User: The target is the Pseudomonas protein DnrO: MTMHYRSLLLPLLLGSLSLGTATASLAAGGHDHHQHGDSAQTLRLDNGKRWVTDAPLRKAMGELGSALHATHDAIHQDRLPTAEYERLAALVNDRVAYMVKNCSLPEQADAQLHLIIASLMAGAEEMAGHGGEGRRAGAVRVIMALNDYGSHFDDPTFKRF

The starting nanobody, numbered sequentially, is: ELQLVESGGGLVQAGGSLTVSCAASGDTSGILIMGWSRQAPGKERELVAEILGGTIKNYADTVKGRFTISRDNAKNTLYLQMNSLKPEDTAMYYCAALRLTSGREFKEHWGQGTQVTVSG

In silico complex, binder last:
């Protein structure tokens, strides 16, 4: 029997910060600006501990990490060909789709993963030549997102940059 | 700041169809993830559907095959086509977006919601 809890729970996970309505009431900023749940989102630890991972998450991030380690020096030296940036962008999108389909994390961990996935996708878009600061900058964003994964999620096999 | 406004909710018979829309205005740059969540009275808010990077779509198991999420980037509008509606689909439907600012900060934005009521 395979139970696939495959979704990133975007609004519930993003809404976990709205569970801090008690802190919002403490802020005493009762004016009606951004009452539609607007909030800054930052990576955090789970009470000082890294977030739990599952096998699909570790697999996807491991494969992304390996691909970015293999190309790291060429990216740093600004010598990676356009075709390789496009290949990396496609890999990021494929692994994000895999994680969305297969990961099953607790609500708060999934919310934190969402921020990392958003960074990965922003970097992939740039690596593909679409918008932003250029393809190399996109690869740097992906590397930073992978480092953020390593520092916030409990994956002992993940090699940071 | 980004503003999200839902519309298109209403009363519909079981088995019917409805499209809800979410218009994004203001600072629409850097939107990476958009989605629909719903909250029925007395229940926790739950993800219904999301679209990541404009191409990757994810659906809750309870709506898969019945609901379709789409985004028109030219109009900055998110849609949810809901078919084969059931009474258990009755909820307030919220649009949400995760945006990456030029300063590399993530901002989560929510609309005020649109009510969908499925009778009968």
């Amino acid at each position: 029997m395979t139970m696939h809890y495959r979704s990133l729970l975007l609004p519930l996970l993003l809404g976990s910060l709205s569970l801090g309505t008690a802190t919002a009431s403490l802020a005493a900023g009762g004016h009606d600006h951004h009452q539609h749940g607007d909030s800054a989102q930052t990576l955090r630890l789970d009470n000082g501990k890294r977030w739990v991972t599952d096998a699909p998450l570790r697999k996807a991030m491991g494969e992304l990490g390996s691909a970015l380690h293999a190309t790291h020096d060429a990216i740093h030296q600004d010598r990676l060909p356009t075709a390789e940036y496009e290949r990396l962008a496609a890999l990021v999108n494929d692994r994000v789709a895999y994680m969305v389909k297969n990961c099953s994390l607790p609500e708060q961990a999934d919310a934190q993963l969402h921020l990392i996935i958003a960074s990965l996708m922003a970097g992939a878009e740039e690596m593909a030549g679409h918008g932003g600061e250029g393809r190399r900058a996109g690869a740097v964003r992906v590397i930073m997102a992978l480092n953020d994964y390593g520092s916030h999620f409990d994956d002992p096999t993940f090699k940071r940059f | 700041e980004l503003q999200l406004v839902e519309s298109g909710g209403g009363l519909v018979q079981a088995g019917g169809s409805l499209t809800v829309s979410c218009a994004a205005s203001g600072d629409t740059s850097g939107i990476l993830i958009m989605g629909w969540s719903r909250q029925a009275p007395g229940k926790e808010r739950e993800l219904v559907a999301e679209i990541l990077g404009g191409t990757i779509k994810n659906y809750a198991d309870t709506v898969k095959g019945r609901f379709t999420i789409s985004r028109d980037n030219a109009k900055n509008t998110l849609y949810l086509q809901m078919n084969s509606l059931k009474p258990e689909d009755t909820a307030m439907y919220y649009c949400a977006a995760l945006r990456l600012t030029s300063g590399r900060e993530f901002k989560e934005h929510w609309g005020q919601g649109t009510q969908v009521t499925v009778s009968g």

Reply: All structures and binding effects discussed here are computed predictions, not measurements.

User: What do L100M and F106R do together in CDR3?

Reply: Predicted binding is greatly reduced. The binder's F106 originally rests against target Q41, L115 and A118, while its L100 only grazes the target. The variant cannot be placed reliably. A charge may suit that largely nonpolar patch poorly, but the substitutions' effects cannot be separated.

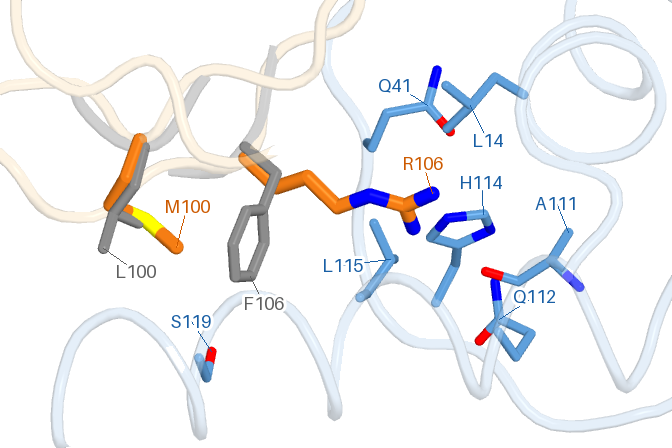
F106R and L100M are overlaid on the baseline pose near target Q41 and L115, with old side chains gray, new ones orange and target residues blue. In every panel, a dashed line is a polar contact in that particular model; the description keeps to bonds found in a majority of the models.

User: How about L52M in CDR2 with F106L?

Reply: This pair is computed to be strongly unfavorable. The binder's L52 normally meets target V100 and M121. Both replacements remain hydrophobic, and without a dependable pose, the contacts do not explain the loss.

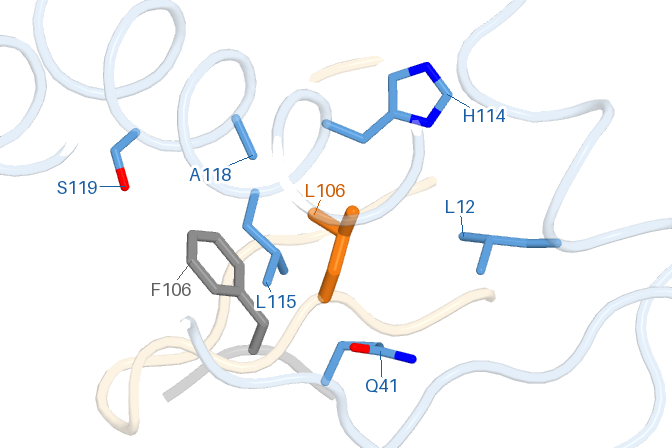
F106L is shown beside target Q41, L115 and A118.

User: And G35P in CDR1 with L100Y?

Reply: Predicted binding is sharply reduced. The binder's G35 has no consistent target contact, and its L100 just brushes target A122 and R141. No reliable pose emerges. Proline might distort the nanobody's strand, or tyrosine might crowd the interface.

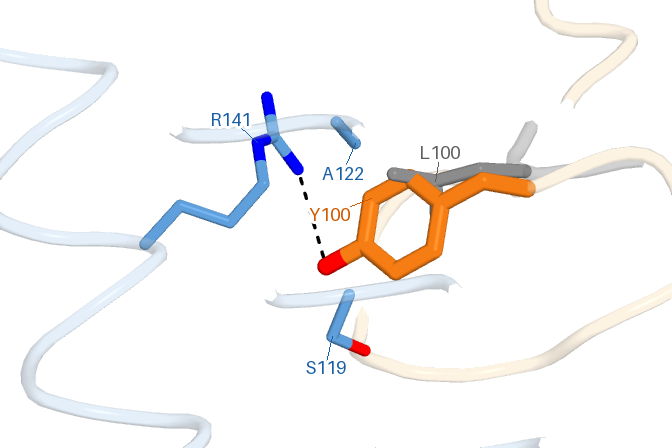
L100Y appears with target S119, A122 and R141.

User: What does E108S do in CDR3?

Reply: It is computed to be favorable and becomes the baseline. Serine keeps the backbone hydrogen bond to target S39 and adds side-chain hydrogen bonds to target S39 and Q41. The pose shifts, bringing binder I33 and A96 against target L26. The gain could reflect these contacts or the removal of a negative charge near the target's D38.

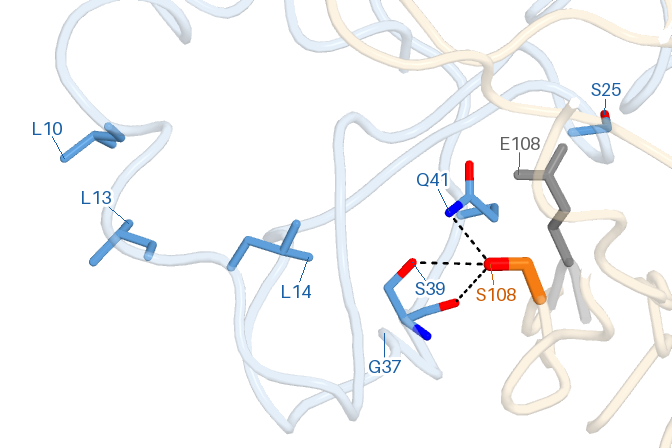
E108S is shown with target S39 and Q41.

User: On that baseline, what about I56D in CDR2 with F106T?

Reply: Predicted binding is greatly reduced. The binder's I56 covers target V96, A97 and V100, and its F106 reaches target Q41, L115, A118 and S119. The variant has no trustworthy pose, plausibly because aspartate and threonine are poor partners for these mostly nonpolar surfaces.

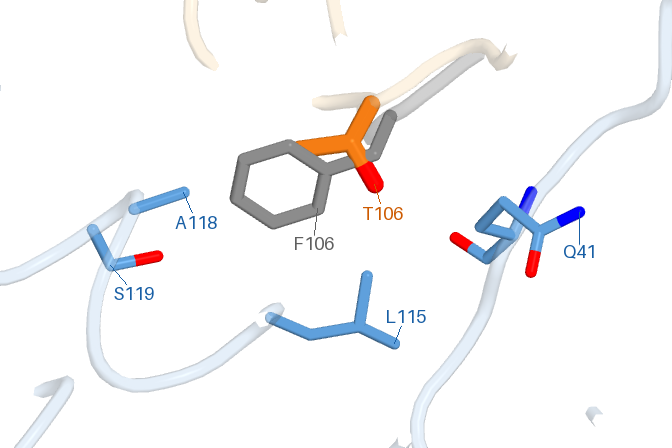
F106T is overlaid on the baseline pose beside target Q41, L115, A118 and S119.

User: What happens with L32I in CDR1 and K107Y in CDR3?

Reply: Predicted binding is improved, and both substitutions join the baseline. Isoleucine retains leucine's contacts with target A118 and A122. Tyrosine settles against target A40, which lysine only skims. The pose adjusts, giving up the contacts with target L26 and between binder I56 and target V100. Tyrosine's packing may help, though neither substitution can be credited alone.

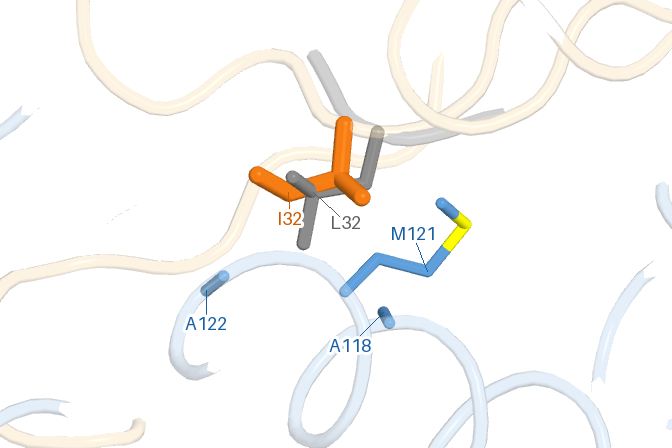
L32I appears beside target A118, M121 and A122.

User: How does I33L in CDR1 fare with F106V?

Reply: The combination is computed to be highly unfavorable. Binder I33 makes only glancing contact with target H114 and A118, while binder F106 lies against target Q41 and L115. Valine may be too short to replace the ring, but no reliable pose is available to support that inference.

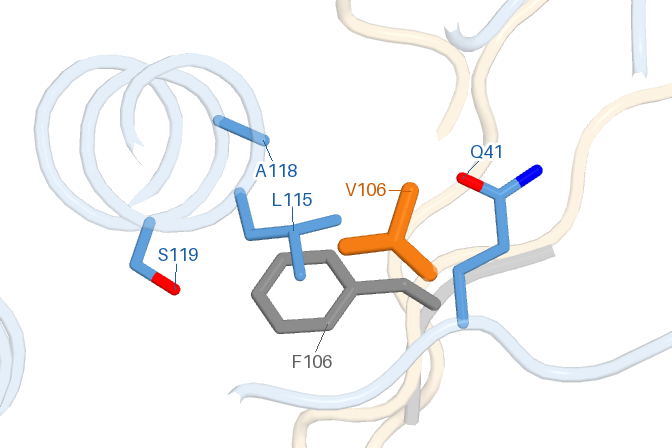
F106V is shown near target Q41, L115 and A118.

User: And I56L alone?

Reply: Predicted binding is greatly reduced. Isoleucine contacts target N93, V96, A97 and M121. Leucine keeps V96 and A97 but trades the others for V100, which the binder's L52 loses as the pose shifts. Since both isomers are hydrophobic, the position of the branch probably matters.

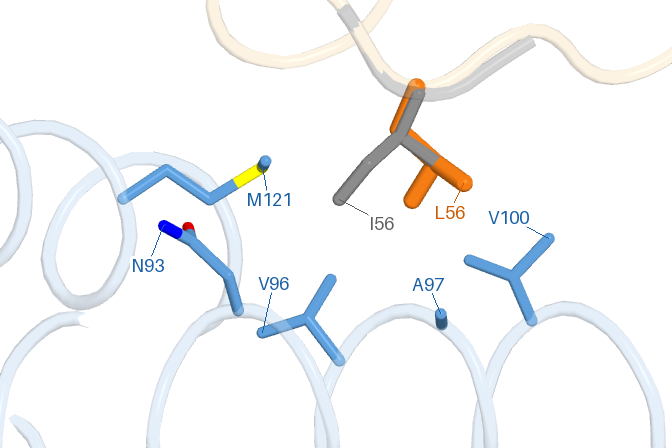
I56L appears among target N93, V96, A97, V100 and M121.

User: What about I32E with E50L in CDR2?

Reply: These are computed to be very unfavorable together. In the baseline, binder I32 sits on target A118 and A122, and binder E50 touches target L8. The variant cannot be positioned with confidence. Glutamate at 32 would face alanines near the target's acidic E125, a plausible penalty, though losing E50 may also contribute.

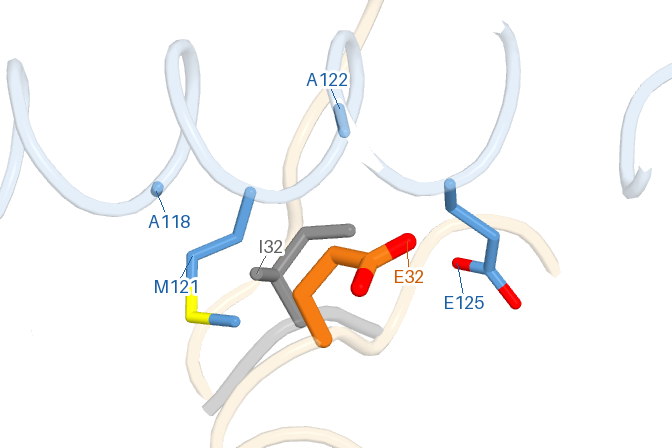
I32E is overlaid on the baseline pose near target A118, A122 and E125.

User: What if S108E restores the original glutamate?

Reply: Predicted binding is severely reduced. The serine hydroxyl that bonds to target S39 and Q41 is gone, and no dependable pose remains. This agrees with the earlier substitution in the opposite direction and suggests that negative charge is unwelcome here.

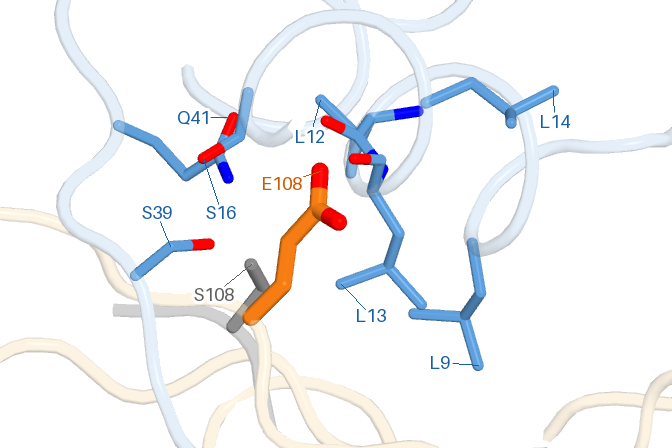
S108E is overlaid on the baseline pose beside target S39 and Q41.

User: How does F106M do by itself?

Reply: It is computed to be unfavorable. Methionine preserves the backbone hydrogen bond and packing with target Q41 but contacts target A118 instead of L115. The shifted pose also brings binder L100 against target R141. Apparently these additions do not make up for leaving L115.

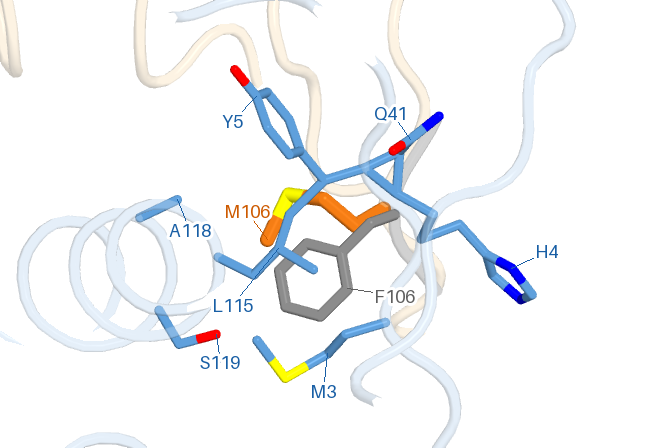
F106M is shown with target Q41, L115 and A118.

User: What about R104L and S108Y, both in CDR3?

Reply: Predicted binding is essentially unchanged, so the baseline stays. Binder R104 lies against target M144 and forms a salt bridge with target D148, whereas leucine only grazes the target. Tyrosine loses serine's side-chain hydrogen bonds but keeps the backbone bond to target S39 and packing against target Q41. The lost interactions seem dispensable, unless opposing effects cancel.

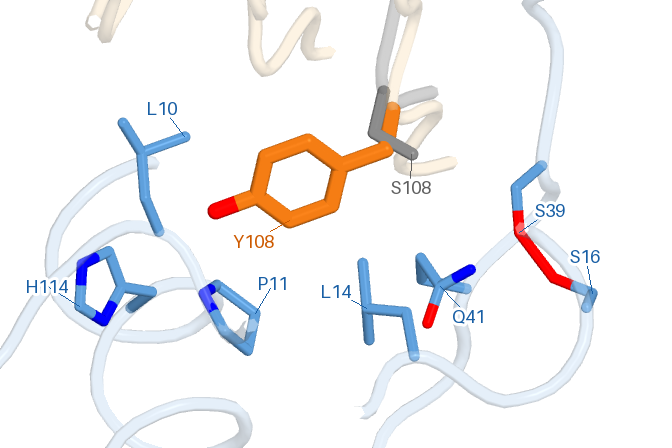
S108Y appears beside target S39 and Q41.

User: And R104G with F106L?

Reply: The pair is computed to be roughly neutral and is not carried forward. Glycine gives up the contacts with target M144 and D148. Leucine keeps the backbone bond to target Q41 and, unlike methionine, still reaches target L115. In the adjusted pose, binder L98 also meets target A118. Leucine can evidently serve here, so the earlier loss with F106L may reflect L52M or the different baseline.

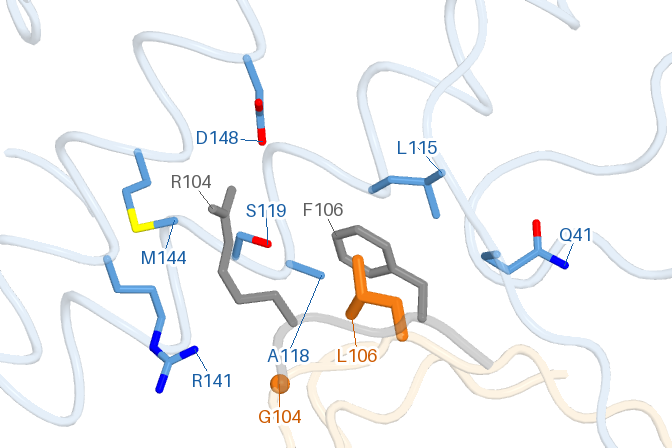
F106L and R104G are shown with target Q41, L115, M144 and D148.

User: What do G54R in CDR2 and S108R do?

Reply: Predicted binding is improved, making this variant the baseline. Where glycine has no steady contact, binder R54 lies against target E125 and forms a salt bridge. Binder R108 loses serine's side-chain hydrogen bonds but retains the backbone bond to target S39 and packing against target Q41. The new charge pair is a plausible contributor, although the substitutions arrive together and the pose moves.

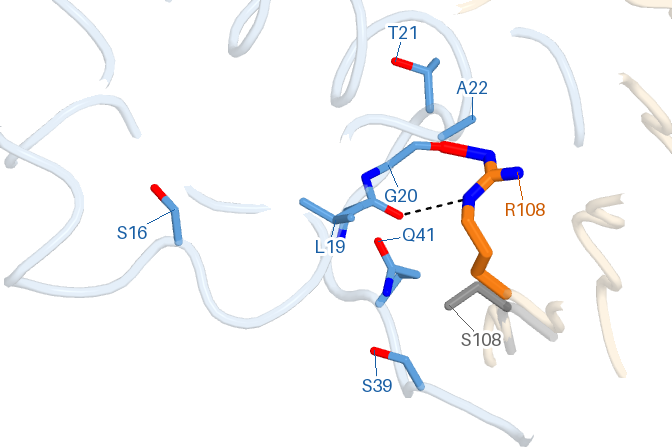
S108R appears near target L19, A22, S39 and Q41.

User: How about G53Y in CDR2?

Reply: It is computed to be strongly unfavorable. Glycine only brushes target M121. Tyrosine reaches target E125, but the pose shifts, separating binder I32 from target A122 and binder L100 from target S119. The bulky ring probably pushes the other loops out of place.

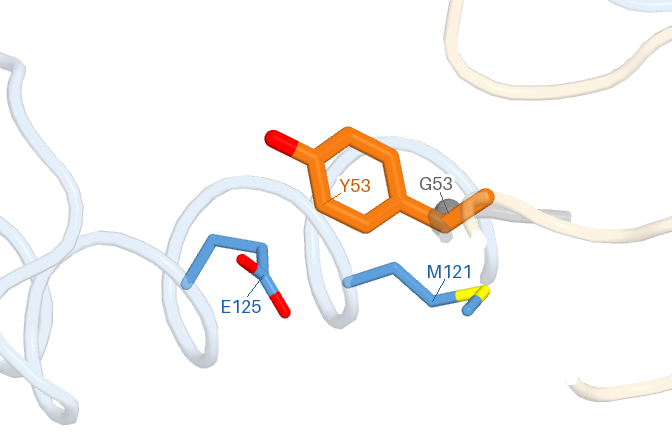
G53Y is shown beside target M121 and E125.

User: And E50N?

Reply: Predicted binding is greatly reduced. In this baseline, binder E50 hydrogen-bonds to target H114. Asparagine makes no consistent contact, probably because it is shorter and uncharged. A new contact between binder R54 and target H130 in the shifted pose does not appear to compensate.

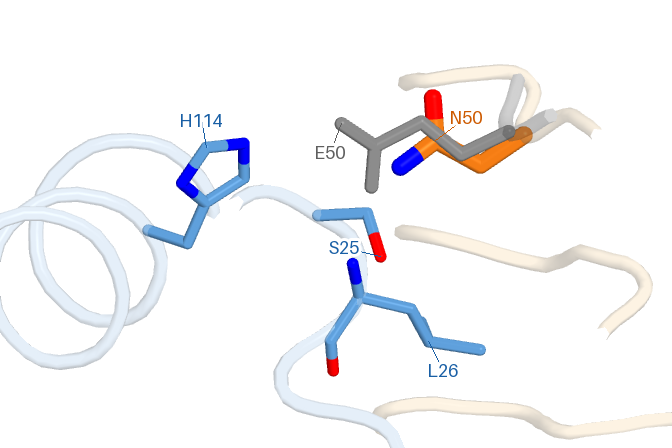
E50N appears with target S25, L26 and H114.

User: Which design is best overall, and what does this target want?

Reply: The best carries L32I, G54R, K107Y and E108R relative to the start. Its predicted binding is greatly improved, and its interface is modelled with confidence.

Its sequence is: ELQLVESGGGLVQAGGSLTVSCAASGDTSGIIIMGWSRQAPGKERELVAEILGRTIKNYADTVKGRFTISRDNAKNTLYLQMNSLKPEDTAMYYCAALRLTSGREFYRHWGQGTQVTVSG

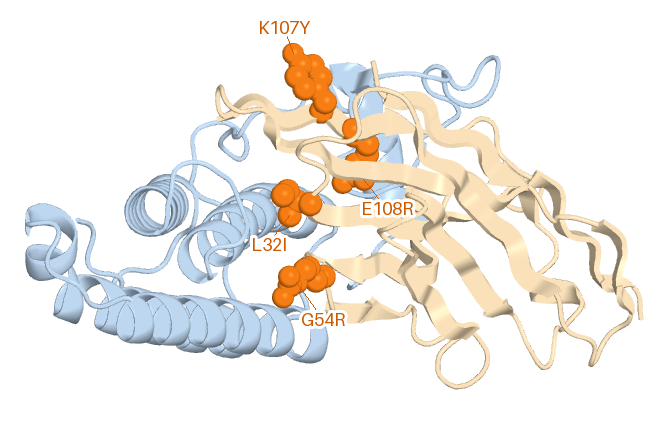
The final complex shows the target in pale blue and the binder in pale orange, with side chains that differ from the start as orange spheres.

The predictions favor well-fitted hydrophobic side chains against the target's helices: isoleucine at binder position 56 over target V96, A97 and M121, isoleucine or leucine at 32 over target A118 and A122, and phenylalanine at 106 against target L115, with leucine tolerated in one setting. Binder L52 and L98 complete this surface.

They also favor backbone pairing of binder positions 106 and 108 with target Q41 and S39, with tyrosine at 107 against target A40. Position 108 accepts serine and, in paired substitutions, tyrosine or arginine. Glutamate at binder position 50 suits target H114, and arginine at 54 plausibly suits target E125, while the salt bridge from binder R104 appears optional.

In the binder, the predictions argue against glutamate at 108, leucine at 56, methionine at 106, asparagine at 50 and a bulky ring at 53. Less certainly, because the evidence comes from paired substitutions, they also disfavor acidic residues at 32 or 56 and small or charged ones at 106.